The target is an addiction module toxin of the RelE family from Candidatus Kaiserbacteria, possibly one domain of the full protein. Its site consists of a helix face and a neighbouring loop, with adjoining strand residues.

Target sequence: MEHKRFRIRFLEPAEKYLKSLSNAEQARVDADTNAMRNGDDSLVNTKRLKGPIHELIVGNHRITYFTLDTTIYFVRSFRKKSAKTPRNEIEYAEQVYKTLRQ

Starting sequence of the 85-residue minibinder: PSEELTEMFWEKFKKDHPEFLAGLSPEEKEALREYGGENYRKFLERKEFLIRRGVSPEEAENYINEKIEVVAKRFLAKWRAEQAQ

Computed backbone of the complex, before any changes:
């Protein structure tokens, strides 16, 4: 079965957050994003937040993202504090999406 | 999937996720066992990837257990929706 391929981009806020994580946590994120690059989400835990904005769920970490054309942009990351994603994280990702879409 | 992989998946699932199983009907258990057998190689390959990256075997196993439960819930939700049609 052929899967659609994507380009992966980590924006600076997400990259900084993820680089601060342990090796085990980074390896888990890498496994998921590599699968997403190959269009195979069978083992990837994601959640749609609002419109084009989604989050990737890895343990206690959340990474907001959206797809534009064939590129997946990971925008910002945060630690889970409640079941509901903070509104400011969604709004931030929406603003980035609007900026890149123009 | 091979019967070996299906049995390996199911024995692991019974050992590691007993409360999850307790909430399932016999039909749901059978569906989950078949689905898990079809996908268990991907879980094993993902575990090997983590170990090659220097993750301890225990941490890699914990990651797999977390993923298996998420995937099982997603599969059963889809399966139940299909049964309701």
């Amino acid at each position: 079965m052929e899967h659609k391929r994507f380009r992966i981009r980590f924006l600076e806020p997400a990259e900084k957050y993820l680089k601060s994580l342990s090796n085990a946590e980074q390896a888990r994120v890498d496994a998921d994003t590599n699968a997403m690059r190959n269009g195979d989400d069978s083992l990837v835990n994601t959640k749609r937040l609002k419109g084009p904005i989604h989050e990737l769920i890895v343990g206690n970490h959340r990474i907001t993202y959206f797809t534009l054309d064939t590129t997946i942009y990971f925008v910002r990351s945060f630690r889970k504090k409640s079941a509901k994603t903070p509104r400011n994280e969604i709004e931030y990702a929406e603003q980035v999406y609007k900026t890149l879409r123009q | 999937p091979s019967e070996e992989l299906t049995e390996m998946f199911w024995e692991k699932f019974k050992k590691d996720h007993p409360e999850f199983l307790a909430g399932l009907s016999p039909e749901e258990k059978e569906a989950l066992r078949e689905y898990g057998g079809e996908n268990y190689r991907k879980f094993l390959e993902r575990k090997e990837f983590l170990i090659r990256r220097g993750v301890s075997p225990e941490e890699a196993e914990n990651y797999i257990n977390e993923k298996i439960e998420v995937v099982a819930k997603r599969f059963l939700a889809k399966w139940r929706a299909e049964q309701a049609q």

The target helix presents N23, A24, A27, R28, D30, A31 and D32, and the loop runs from D40 to N45. The binder meets them mainly with its helices 3 and 4. All structures and binding outcomes here come from computation, not experiment. Mutations are always in the binder, and each mutant is compared with the parent sequence, the best design up to that point.

## Mutant 1: E59D

E59, in binder helix 4, only grazes target A24. In silico, affinity declines with E59D. No reliable pose emerges, and so marginal a contact does not explain the loss.

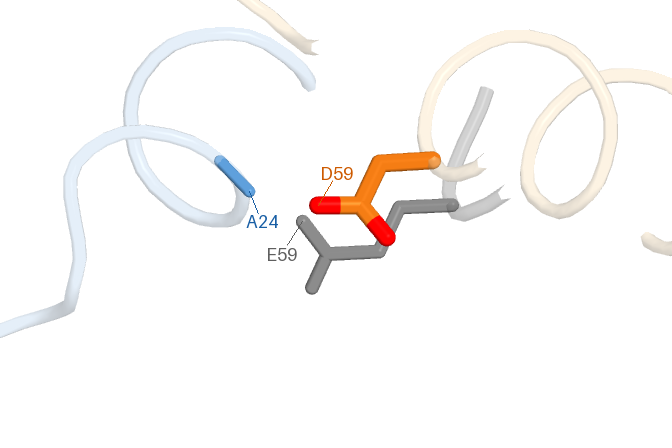
E59D near target A24, with the old side chain gray, the new one orange and target residues blue. Each close-up shows one of several predicted models, with close polar atoms joined by dashes; the text counts only contacts that most of the models share.

## Mutant 2: R53K

R53, in helix 3, forms a salt bridge with target D30, lies against A27 and makes a backbone hydrogen bond with N23. With R53K, the target is predicted to find the binder a much looser partner. The complex cannot be modelled with confidence. Lysine keeps the charge, but this parent may depend on arginine's longer reach and broader hydrogen-bonding group.

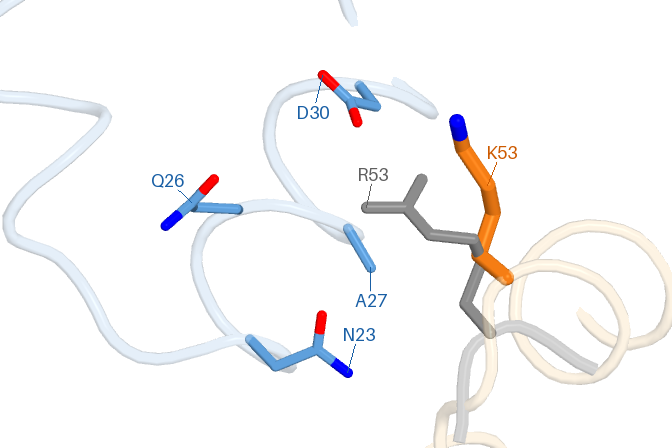
R53K beside target N23, Q26, A27 and D30.

## Mutant 3: R53K+Y63W

R53K is paired with a change to Y63 in helix 4, which rests on target R28 and hydrogen-bonds to D32. Predicted target engagement is reduced. K53 keeps only the contact with A27, while W63 stays on R28 without bonding to D32. Losing polar links to these aspartates is a plausible cause. The drop is smaller than with R53K alone, which the contacts leave unexplained.

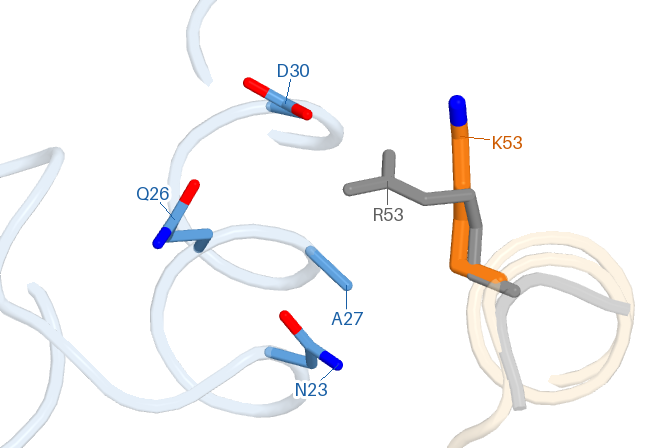
R53K, from the double mutant, with target N23, Q26, A27 and D30.

## Mutant 4: L50F

L50, in helix 3, sits against target A27 and R28. The L50F mutant's computed affinity is on par with that of the parent sequence, which is retained. F50 covers the same residues. Binder R46 gains a hydrogen bond to the target A31 backbone and binder F49 reaches A27, but K42 stops packing against target L43 and Y63 loses its bond to target D32. The ring seems to fit, with gains and losses cancelling.

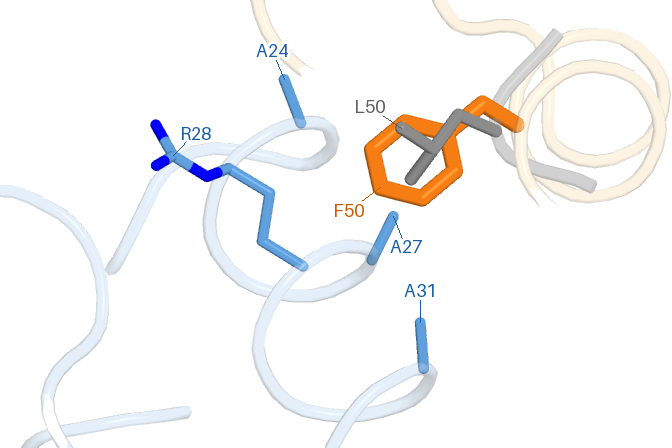
L50F facing target A24, A27, R28 and A31.

## Mutant 5: R74W

R74, in helix 4, hydrogen-bonds to the backbone of target S42 and V44. R74W is expected to make the binder a far looser partner. It yields no dependable pose. Arginine can donate hydrogen bonds to several backbone carbonyls at once, which a rigid indole probably cannot reproduce.

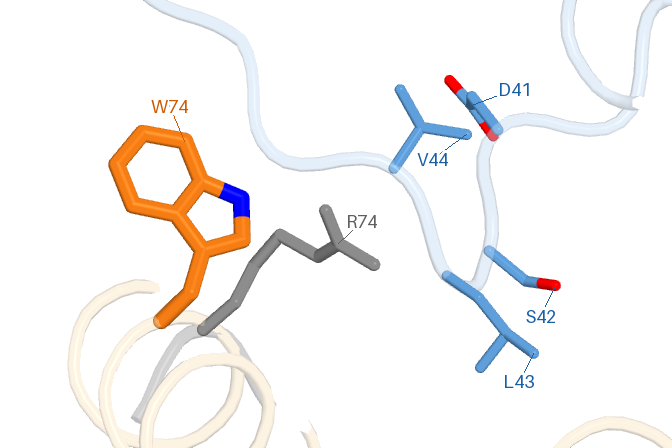
R74W beside target D41, S42, L43 and V44.

## Mutant 6: K42F+E59D

K42, in helix 3, makes a salt bridge with target D40, hydrogen-bonds to S42 and touches L43, while binder E59 brushes target A24. Modelled engagement falls sharply with K42F+E59D. The binder's placement is uncertain. Phenylalanine cannot make lysine's polar contacts, which likely adds to the penalty seen with E59D, although K42F is not tested alone.

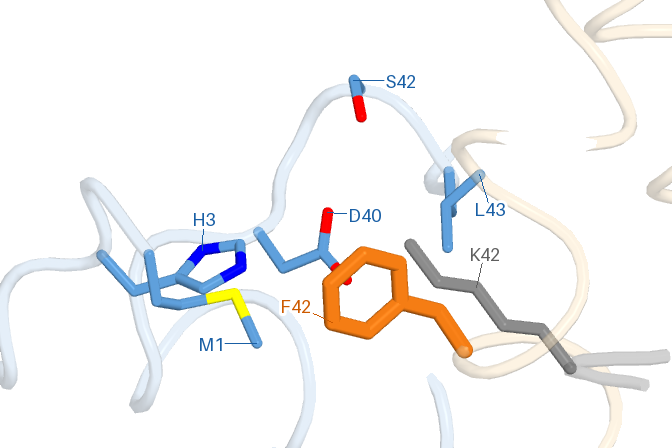
K42F with target M1, H3, D40, S42 and L43.

## Mutant 7: R53H+R74H

This pair replaces R53, which meets target N23, A27 and D30, and R74, which bonds to the target loop backbone. In silico, affinity drops far below that of the parent sequence. No convincing pose is found. Histidine is shorter and mostly uncharged, so both ends of the interface may suffer, in unknown proportions.

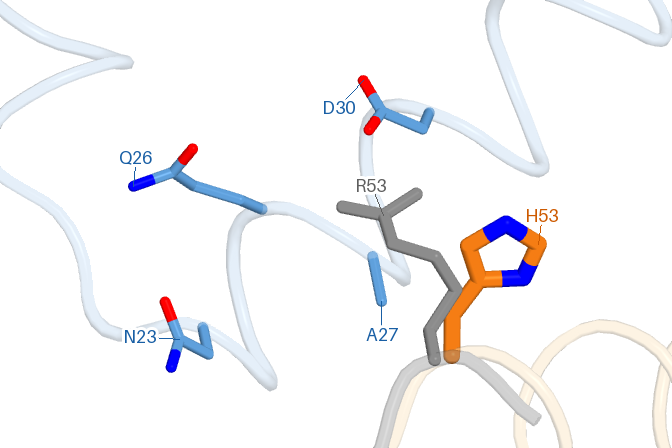
R53H near target N23, Q26, A27 and D30.

## Mutant 8: R53F

R53F puts an aromatic ring in place of the arginine that lies over target A27 and pairs with D30. The target is predicted to find this a much weaker partner. The pose is unreliable. Phenylalanine might cover the alanine, but it offers the aspartate no complementary charge.

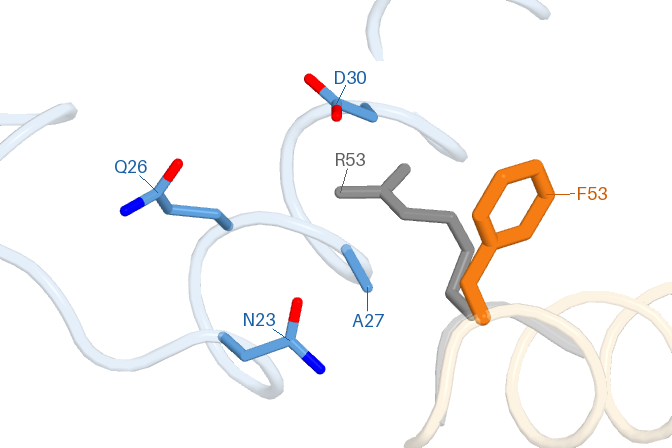
R53F laid onto the parent's pose, with target N23, Q26, A27 and D30.

## Mutant 9: M8E

M8, in helix 1, has no lasting contact with the target. Predicted engagement improves with M8E, and this mutant becomes the parent sequence. E8 makes no stable contact either, so any effect is presumably indirect, perhaps through the binder's fold or overall charge.

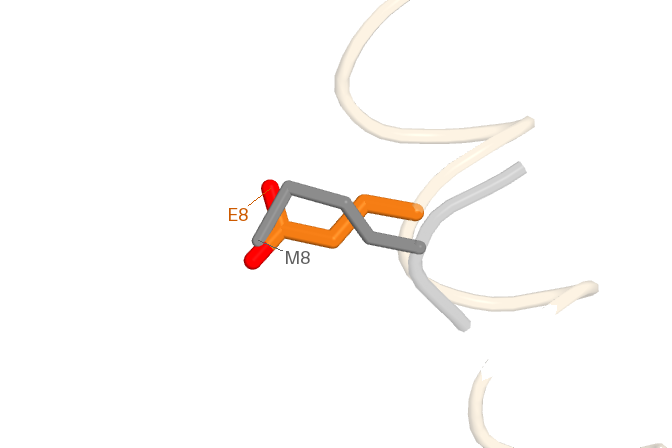
M8E, with no target residue close enough to draw.

## Mutant 10: R53N+K67Y

Here R53, the partner of target D30, changes along with K67 in helix 4, which forms a salt bridge with target D32 and hydrogen-bonds to the L43 backbone. Computed affinity declines steeply. No trustworthy pose results. Neither replacement can form a salt bridge, and the damage cannot be assigned to one of them.

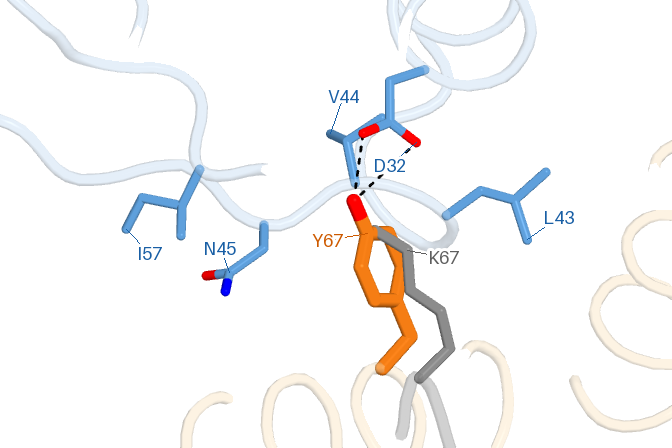
K67Y among target D32, L43, V44, N45 and I57.

## Mutant 11: P26E

P26, in helix 3, makes no persistent target contact. With P26E, the binder is expected to be an essentially unchanged partner, and the mutation is not kept. E26 also stays clear of the target, consistent with a tolerant position outside the interface.

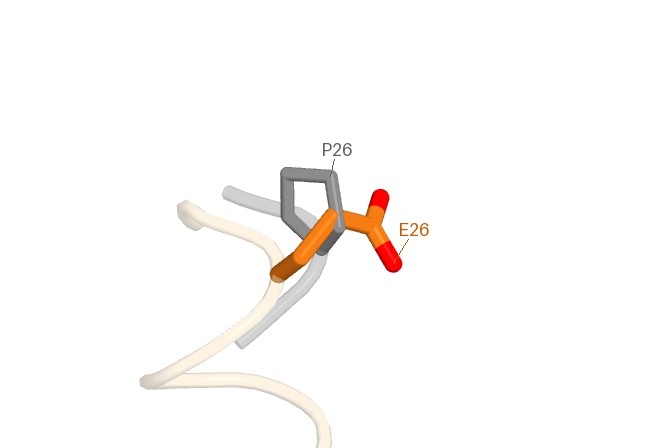
P26E, with no target residue within drawing range.

## Mutant 12: F20L+E38K

Neither F20 in helix 2 nor E38 in helix 3 touches the target steadily. Modelled engagement improves with F20L+E38K, and both join M8E in the parent sequence. The new residues make no steady contacts, and binder V71 loosens its contact with target L43, so the interface does not account for the gain. K38 might suit the acidic site at long range, but neither mutation is tested separately.

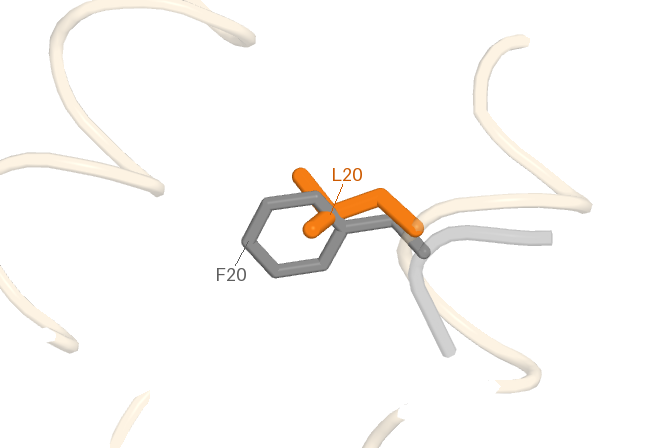
F20L, with no target residue near enough to show.

## Mutant 13: V71A

V71, in helix 4, now only skims target S42 and L43. In silico, V71A lowers affinity greatly. The binder has no well-defined pose. Such light contact hardly explains the size of the loss, though valine's bulk may support the packing around the target loop.

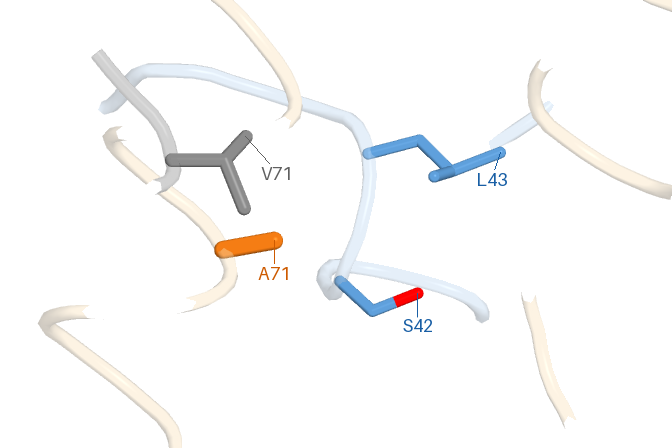
V71A next to target S42 and L43.

## Mutant 14: R53K+V70P

R53, still paired with target D30, changes together with V70 in helix 4, which leans on target N45. The double mutant is predicted to be a far looser partner. Its pose is unresolved. Proline may distort helix 4, but R53K was already costly in an earlier parent, so either could be responsible.

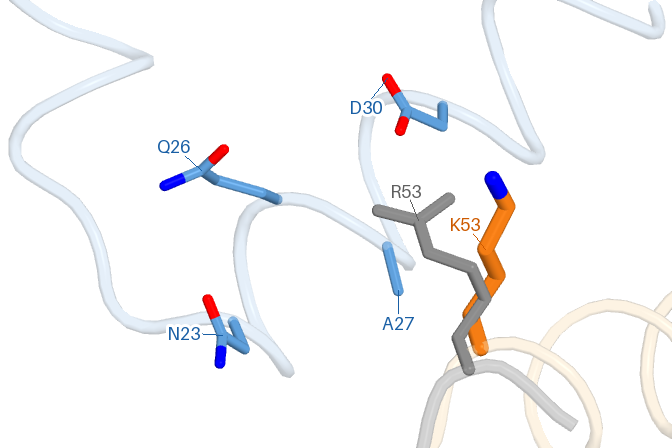
R53K, from the proline-containing mutant, with target N23, Q26, A27 and D30.

## Mutant 15: R53L+K67F

Hydrophobic residues replace R53 and K67, the salt-bridge partners of target D30 and D32. Predicted engagement is greatly reduced. L53 touches target A27 and F67 touches L43, but the polar contacts of both positions disappear. Elsewhere, binder N39, F49 and R74 gain packing, while K42 loses its bond to target S42, R46 leaves L43 and V55 leaves A24. The added packing apparently cannot make up for these losses.

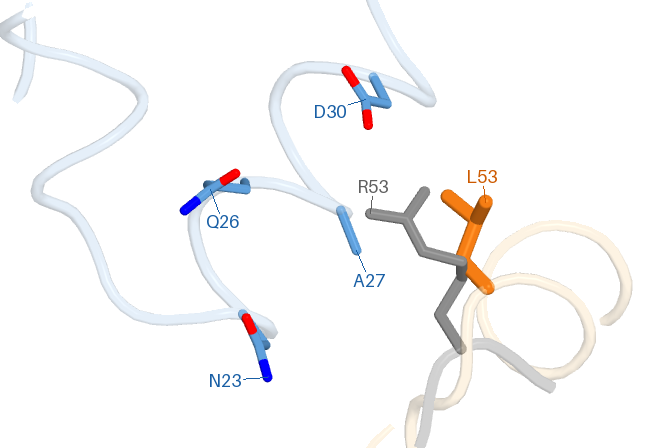
R53L beside target N23, Q26, A27 and D30.

## Mutant 16: K67Q

K67Q alone replaces the lysine that links to target D32 and the L43 backbone. Computed affinity improves greatly, and K67Q enters the parent sequence. Q67 gives up both links and hydrogen-bonds to the target N45 backbone. Binder R46 trades packing against target L43 for a hydrogen bond to its backbone, and binder N39 now touches L43. Binder K42 packs against target D40 but loses its bond to S42. A neutral amide may fit the loop better and relieve charge crowding beside R46, which still pairs with target D32.

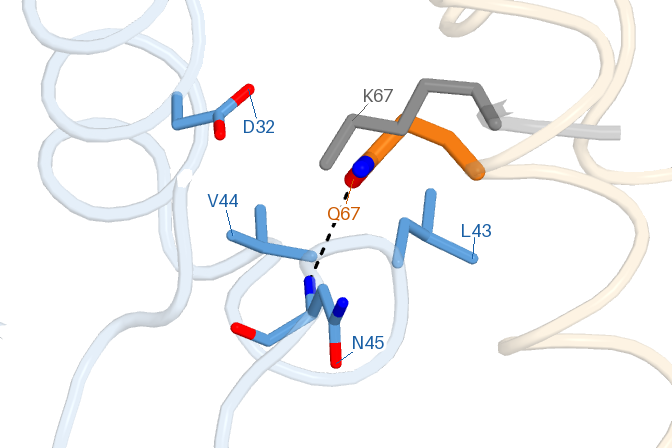
K67Q with target D32, L43, V44 and N45.

## Mutant 17: R53K

R53K is tried in the current parent, where R53 lies against target A27 and D30, forms the D30 salt bridge and has its backbone bond with N23. The target is predicted to find the mutant about as good a partner, and R53 is retained. K53 keeps the A27 contact and the salt bridge, though not the other contacts. The improved parent may hold the pose well enough for lysine to serve, unlike the starting design.

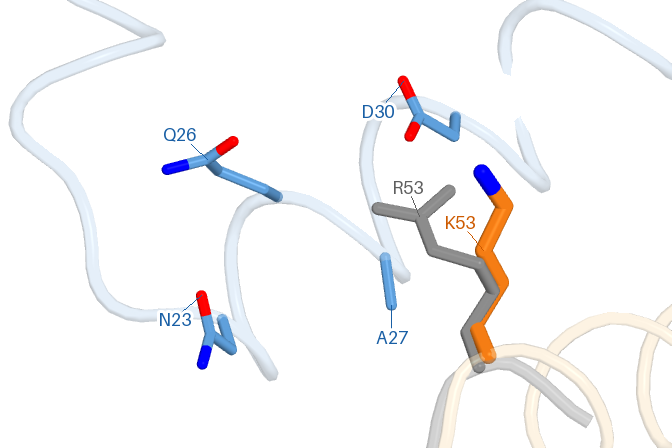
R53K in the Q67 background, with target N23, Q26, A27 and D30.

## The resulting design

The best design is M8E+F20L+E38K+K67Q. It is predicted to bind far better than the start, with a confidently modelled interface.

Final sequence: PSEELTEEFWEKFKKDHPELLAGLSPEEKEALREYGGKNYRKFLERKEFLIRRGVSPEEAENYINEQIEVVAKRFLAKWRAEQAQ

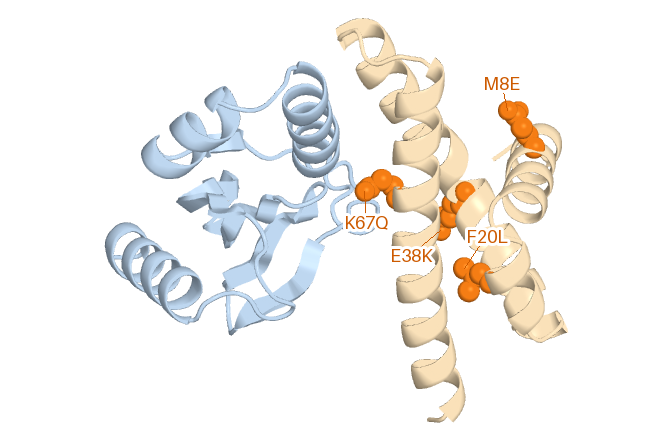
The final complex, with the target pale blue, the binder pale orange and the mutated side chains as orange spheres.

## What the predictions favor

Along the target helix, the predictions favor a hydrophobic patch bordered by polar partners for the aspartates. Binder F49, L50 and V55 cover the alanine-rich face, and position 50 accepts leucine or phenylalanine. Binder R46 and Y63 engage target D32. Position 53 needs a positive charge for target D30: arginine is the safer choice, with lysine matching it only in the final background.

At the target loop, they favor packing around L43 from binder N39, K42, F43 and V71, with K42 also pairing with target D40 and V70 resting on target N45. Binder R46, Q67 and R74 supply hydrogen bonds to the target backbone. Glutamine at 67 is preferred to lysine, despite the salt bridge it gives up.

The changes to avoid are uncharged residues at 53, aromatic replacements for R74, alanine at 71 and aspartate at 59. Proline at 70, tryptophan at 63 and aromatics at 42 or 67 are suspect, although they appear only in double mutants. Positions away from the interface also deserve attention, since M8E and F20L+E38K improve predicted binding without steady target contact.